User: The target is the ribonuclease P protein component from an unclassified Elusimicrobiota bacterium.

Target sequence: MKKFAFSRTARLRLKKDFEAVFAEARKTITSDLVMWHSGGDAEKKIGLMVSKKTGGAVQRNRLKRLLREAFRLSKDELKGSARLIIYPKAGCAIKNLAQARTALDTIWHKARLKK

Starting minibinder: SKLKKAQRKAVLAIFKKALKEYDKKIDKIDDEGQKTERELERLESKGKKSKKDKKRIKELEREIKKLLSAREDVEDAFIEKFSELTDIMRALKQ

Backbone model:
Amino acid sequence: MKKFAFSRTARLRLKKDFEAVFAEARKTITSDLVMWHSGGDAEKKIGLMVSKKTGGAVQRNRLKRLLREAFRLSKDELKGSARLIIYPKAGCAIKNLAQARTALDTIWHKARLKK
Amino acid sequence: SKLKKAQRKAVLAIFKKALKEYDKKIDKIDDEGQKTERELERLESKGKKSKKDKKRIKELEREIKKLLSAREDVEDAFIEKFSELTDIMRALKQ
């Protein structure tokens, strides 16, 4: 049960993702999600930031799992490389995998990130 | 314009300072958490645990929960600041 075993490399990657996204300042908002994104990375990466305001710890961890799984299943629909920071809003209605996939599709389409 | 370029540079400096403070706070929490987890693991691995050992295990579990909650608070504060600063930066790029 190692809850604090974070590598410095992992923290530096998150830091670089925030820096890259901040430099481009591209933000998209839908009913369920806020997304910041940048291009230029060789990969498709997602960072999830789920506030305590979205629910209790169990609900937040479930939401993280749903969005990570939805990303894994849907990322090939994205154009090229992308850095994504996803922030579910306080009123987020996502409760299952299908809804998570729809939410990603909606915000990616709005941001013109889909193939 | 030169004014907007200077303002964007100032906002970027504020962001970099906020990011550095976030990273330091997370490092401190994670370092303390790792120390706490090592002590907990040592006590949990003992074959025979005294009453004092069992009490200490409960204390360490409480400390881990406090550190995790503190970590979430630091993350919440940072994402709120990140959102505010990106809004300002977007306005300065128009």

Reply: All structures and outcomes here are computed predictions of the interface, not measurements.

User: The binder's Glu41 forms a salt bridge with the target's Lys2. Is changing glutamate 41 to tyrosine predicted to outperform the starting design, our reference?

Reply: No, predicted performance is on par, so the reference stays. Tyr41 finds no lasting contact, while the binder's Asp27 and Asp31 gain salt bridges to the target's Arg8. The Lys2 pairing seems dispensable, though those gains could mask its loss.

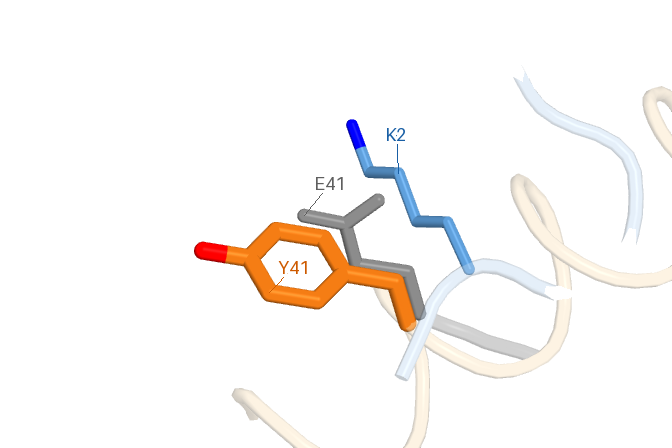
Glutamate 41 to tyrosine near Lys2, with the old side chain gray, the new one orange and target residues blue. Each close-up shows one of several predicted models, with close polar atoms joined by dashes; the text counts only contacts that most of the models share.

User: Ile79, in the binder's second helix, rests against the target's Trp36, Met49 and Tyr87. Does isoleucine 79 to aspartate improve predicted affinity?

Reply: No, predicted affinity drops sharply, and Ile79 stays. The mutant has no reliable modelled position on the target. These target strand residues form a hydrophobic patch, and burying a carboxylate there probably costs its hydration with little in return.

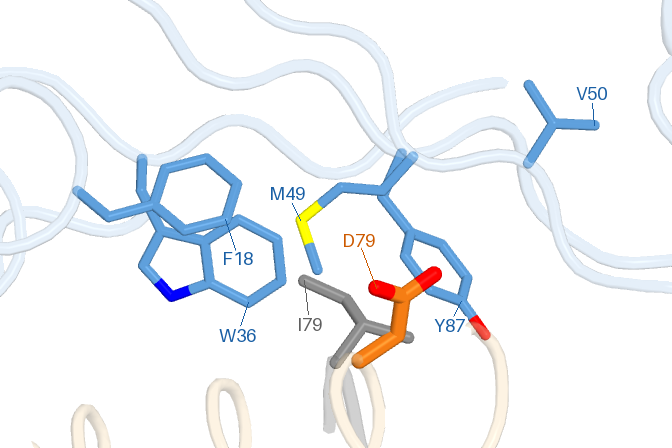
Isoleucine 79 to aspartate, with the target's Phe18, Trp36, Met49, Val50 and Tyr87.

User: The binder's Asp76 lies against the target's Ser51 and hydrogen-bonds to the Lys52 backbone. Would aspartate 76 to tyrosine give the target a stronger predicted partner?

Reply: No, an equivalent one in the model, so the change is not kept. Tyr76 still touches Ser51 but loses the hydrogen bond, and the binder's Asp27 and Asp31 again pair with the target's Arg8. This site appears to tolerate a ring without rewarding it.

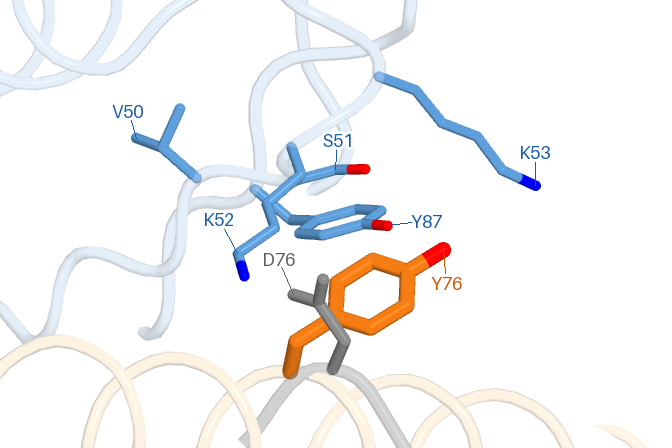
Aspartate 76 to tyrosine, beside the target's Val50, Ser51, Lys52, Lys53 and Tyr87.

User: In the binder's first helix, Leu12 leans on the target's Phe22. Does predicted binding get worse or better with leucine 12 to arginine?

Reply: Better, most likely, and this mutant becomes the reference. Arg12 only grazes Phe22. Elsewhere, the binder's Glu80 gains a hydrogen bond to the target's Tyr87, while Glu41 and Met89 lose the target's Lys2 and Ala25, respectively. Arginine may suit a partly exposed position better than leucine, but the contacts do not clearly explain the gain.

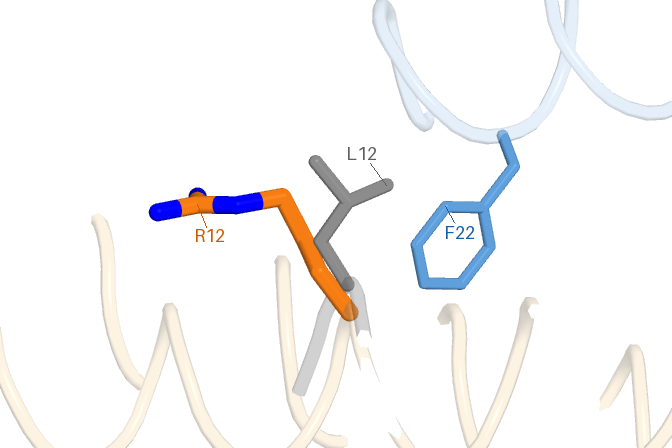
Leucine 12 to arginine, next to the target's Phe22.

User: The binder's Ser83 hydrogen-bonds to the target's Lys27 and touches Trp36. Is serine 83 to threonine expected to outperform the new reference?

Reply: No, the two are predicted to be level, and Ser83 stays. Thr83 keeps the Trp36 contact without the hydrogen bond, and some distant contacts rearrange. Either small side chain seems to fit beside the tryptophan.

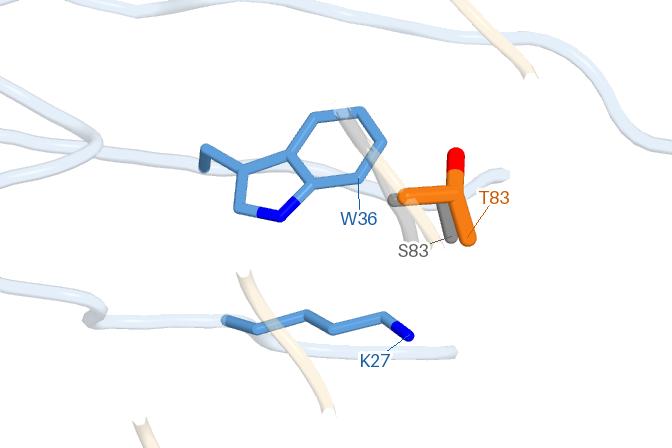
Serine 83 to threonine, with the target's Lys27 and Trp36.

User: The binder's Gln34 lies against the target's Phe4 and hydrogen-bonds to its backbone. Does glutamine 34 to leucine raise predicted affinity?

Reply: No, predicted affinity holds steady, so the reference stands. Leu34 cannot make that hydrogen bond, but it touches the target's Phe4 and Ala5. Contact with the phenylalanine may matter more here than the polar link.

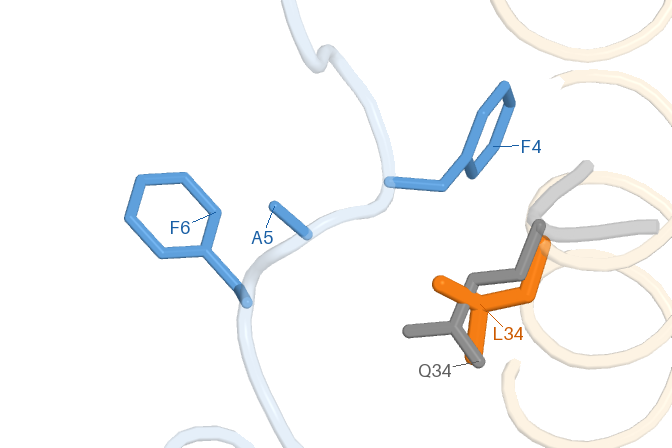
Glutamine 34 to leucine, alongside the target's Phe4, Ala5 and Phe6.

User: Near the binder's C-terminus, Arg90 contacts the target's Ala25 and Lys27. Does arginine 90 to tyrosine make a stronger partner in the model?

Reply: No, the modelled partner is comparable, and the change is set aside. Tyr90 merely brushes Ala25, and the binder's Glu41 regains the target's Lys2. The arginine's contacts probably contribute little.

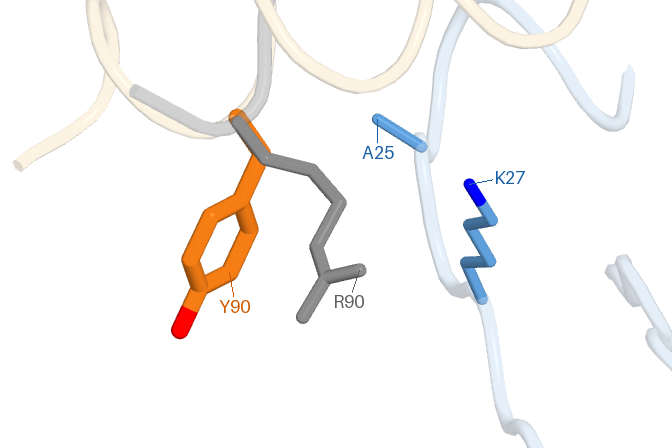
Arginine 90 to tyrosine, near the target's Ala25 and Lys27.

User: What about arginine 90 to glutamate, reversing the charge that sits against the target's Ala25 and Lys27? Is predicted binding worse or better?

Reply: Most likely neither, so Arg90 remains. Glu90 hardly reaches Ala25 and forms no salt bridge with Lys27. With basic, aromatic and acidic side chains faring alike, this looks like a permissive edge of the interface.

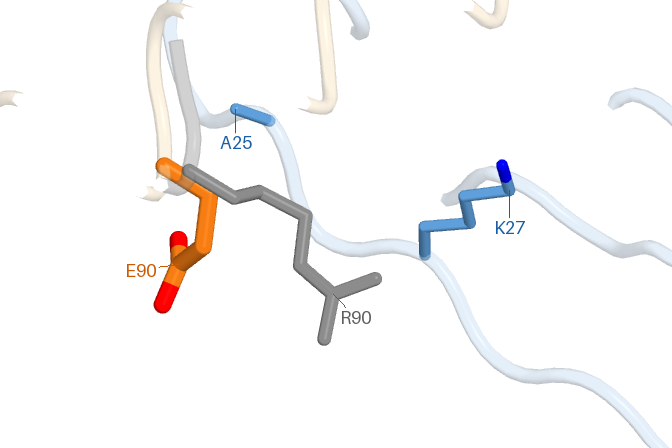
Arginine 90 to glutamate, near the target's Ala25 and Lys27.

User: The binder's Phe78 sits against Phe18 on a target helix. Is phenylalanine 78 to isoleucine predicted to beat the reference?

Reply: No, it is predicted to underperform, and Phe78 is retained. Ile78 makes no stable target contact. Several first-helix contacts also shift, with the binder's Phe15 and Leu19 losing the target's Glu19 and Lys15, respectively. Isoleucine is hydrophobic too, but probably lacks the reach and flat face needed to meet Phe18.

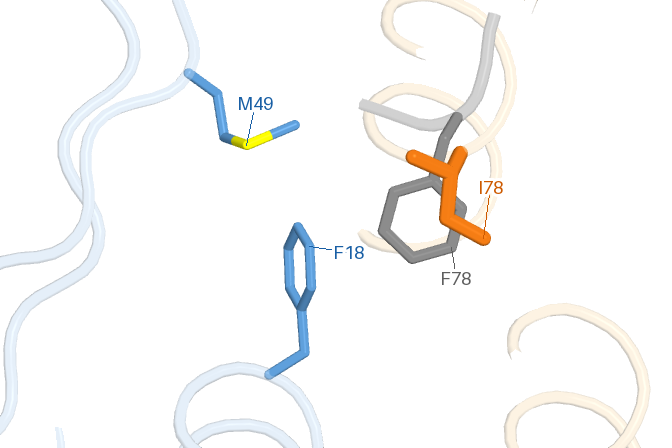
Phenylalanine 78 to isoleucine, with the target's Phe18 and Met49.

User: Asp30, in the binder's first helix, touches the target's Phe6. Does aspartate 30 to tyrosine improve predicted affinity?

Reply: Yes, predicted affinity improves, and this mutant, which also carries Arg12, is now the reference. Tyr30 nestles against the target's Phe4, Phe6 and Arg11. The binder's Asp23 also gains salt bridges to the target's Arg8 and Lys15. A large ring likely covers the phenylalanines better than a short, charged side chain, and can lie along the arginine as well.

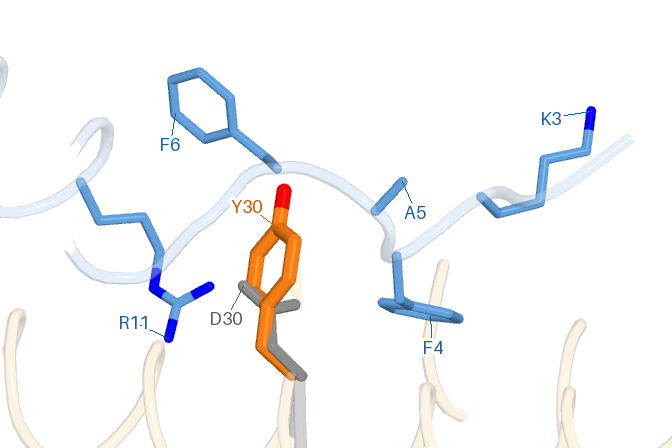
Aspartate 30 to tyrosine, among the target's Lys3, Phe4, Ala5, Phe6 and Arg11.

User: In this reference, the binder's Gln34 still touches the target's Phe4 and bonds to its backbone. Would glutamine 34 to glutamate give a stronger predicted partner?

Reply: No, a similar one by prediction, so Gln34 stays. Glu34 keeps the contact with Phe4 and loses the hydrogen bond. Leucine also did without it, which suggests the bond is optional.

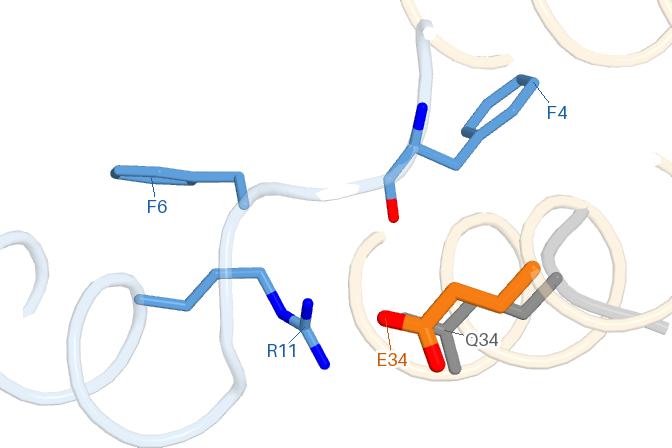
Glutamine 34 to glutamate, with the target's Phe4, Phe6 and Arg11.

User: The binder's Ser69 hydrogen-bonds to the target's Lys52. Which way does predicted binding move with serine 69 to aspartate?

Reply: Most likely neither way, and the reference is unchanged. Asp69 turns the hydrogen bond into a salt bridge. The binder's Asp73 already pairs with Lys52, so another acid may have little to add.

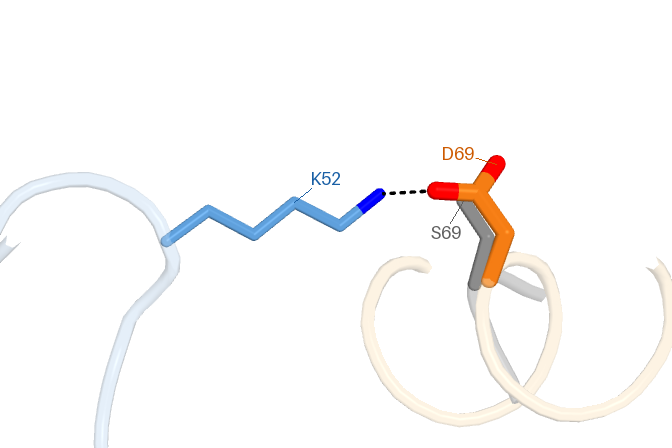
Serine 69 to aspartate, beside the target's Lys52.

User: The binder's Phe15 lies across the target's Glu19 and Phe22. Should phenylalanine 15 to leucine outperform the reference, going by the predictions?

Reply: No, it falls behind in the predictions, so Phe15 stays. Leu15 holds on to Phe22 but not Glu19, and the binder's Asp23 loses its salt bridge to the target's Lys15. The smaller side chain probably covers too little of this target helix.

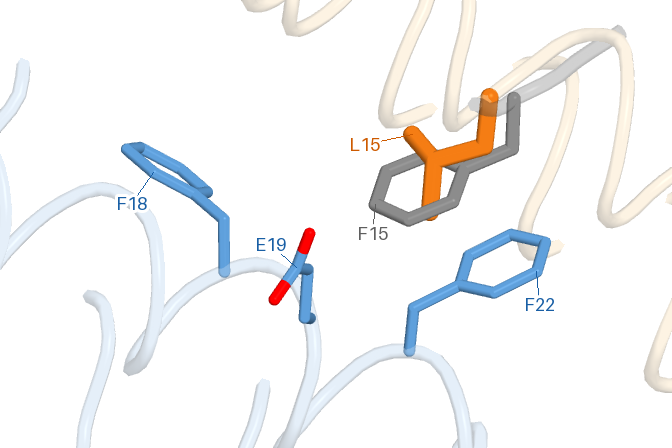
Phenylalanine 15 to leucine, with the target's Phe18, Glu19 and Phe22.

User: The binder's Tyr22 only skims the target's Leu14 and Met49. Does tyrosine 22 to phenylalanine increase predicted affinity?

Reply: No, predicted affinity is about the same, and the tyrosine is kept. Without the hydroxyl, the ring has no persistent target contact. That light touch apparently counts for little.

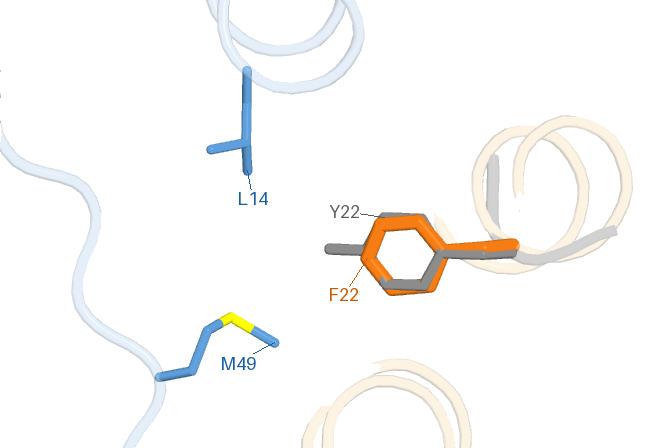
Tyrosine 22 to phenylalanine, near the target's Leu14 and Met49.

User: Leu68, in the binder's second helix, presses against the target's Lys3 and Phe4. Does leucine 68 to asparagine give the target a stronger modelled partner?

Reply: No, the modelled partner is weaker, so Leu68 remains. Asn68 keeps Phe4 but loses Lys3, and the binder's Asp23 and Asp27 lose their salt bridges to the target's Arg8. A polar amide is likely a poorer match than leucine for an aromatic ring and the hydrocarbon stem of a lysine.

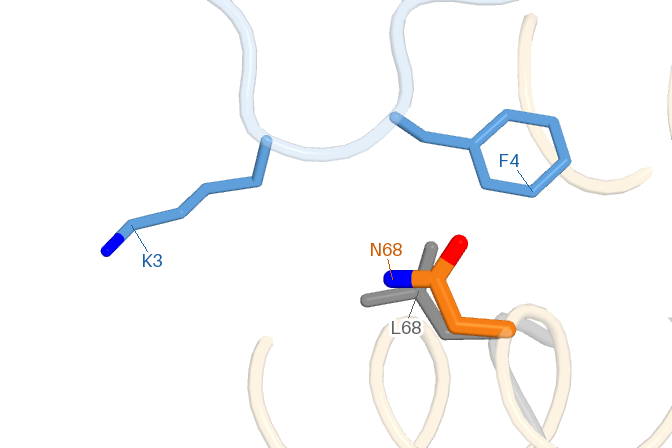
Leucine 68 to asparagine, with the target's Lys3 and Phe4.

User: With Arg12 and Tyr30 in place, the binder's Glu41 forms a salt bridge with the target's Lys2. Does glutamate 41 to tyrosine make predicted binding worse or better here?

Reply: Most likely neither, and Glu41 stays. Tyr41 again settles on no target residue. This time no new salt bridges appear elsewhere, which supports the inference that the Lys2 pairing is dispensable.

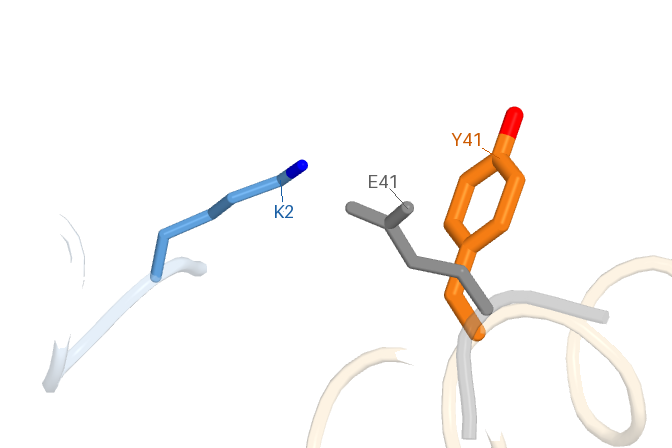
Glutamate 41 to tyrosine, beside the target's Lys2.

User: Which design is best overall, and what does this target want from a binder?

Reply: The best carries leucine 12 to arginine and aspartate 30 to tyrosine. It is predicted to bind far better than the starting design, with a confidently modelled interface.

Final minibinder: SKLKKAQRKAVRAIFKKALKEYDKKIDKIYDEGQKTERELERLESKGKKSKKDKKRIKELEREIKKLLSAREDVEDAFIEKFSELTDIMRALKQ

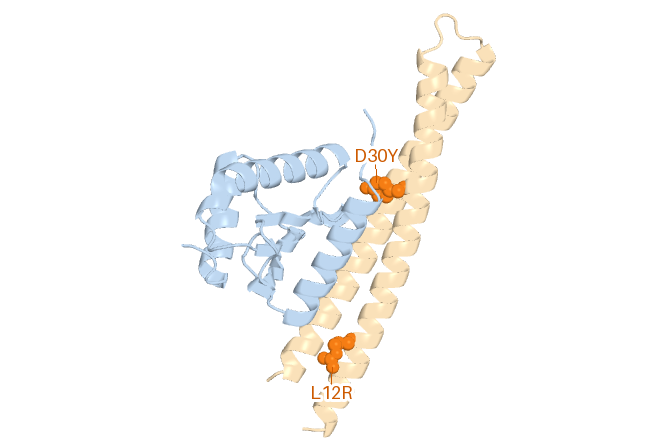
The whole final complex, with the target pale blue, the binder pale orange and the side chains that differ from the start as orange spheres.

Reply: The predictions favor covering two largely hydrophobic regions of the target. At the first, the binder's Ile79 meets the target's Trp36, Met49 and Tyr87, while the rings of binder Phe78 and Phe15 meet the target's Phe18 and Phe22, respectively. The binder's Phe82 also sits here, though it is untested. At the second, the target's N-terminal loop, they favor tyrosine at binder position 30 against Phe4, Phe6 and Arg11, and leucine at 68 against Lys3 and Phe4. They also prefer arginine to leucine at 12, for unclear reasons.

Binder acids such as Asp23, Asp27 and Asp73 complement the target's basic residues, but adding a salt bridge at 69 or removing one at 41 makes little predicted difference. Binder positions 22, 34, 76, 83 and 90 tolerate the changes tried. What the predictions disfavor is a smaller, nonaromatic side chain at 15 or 78, a polar one at 68 and, above all, a buried negative charge at 79.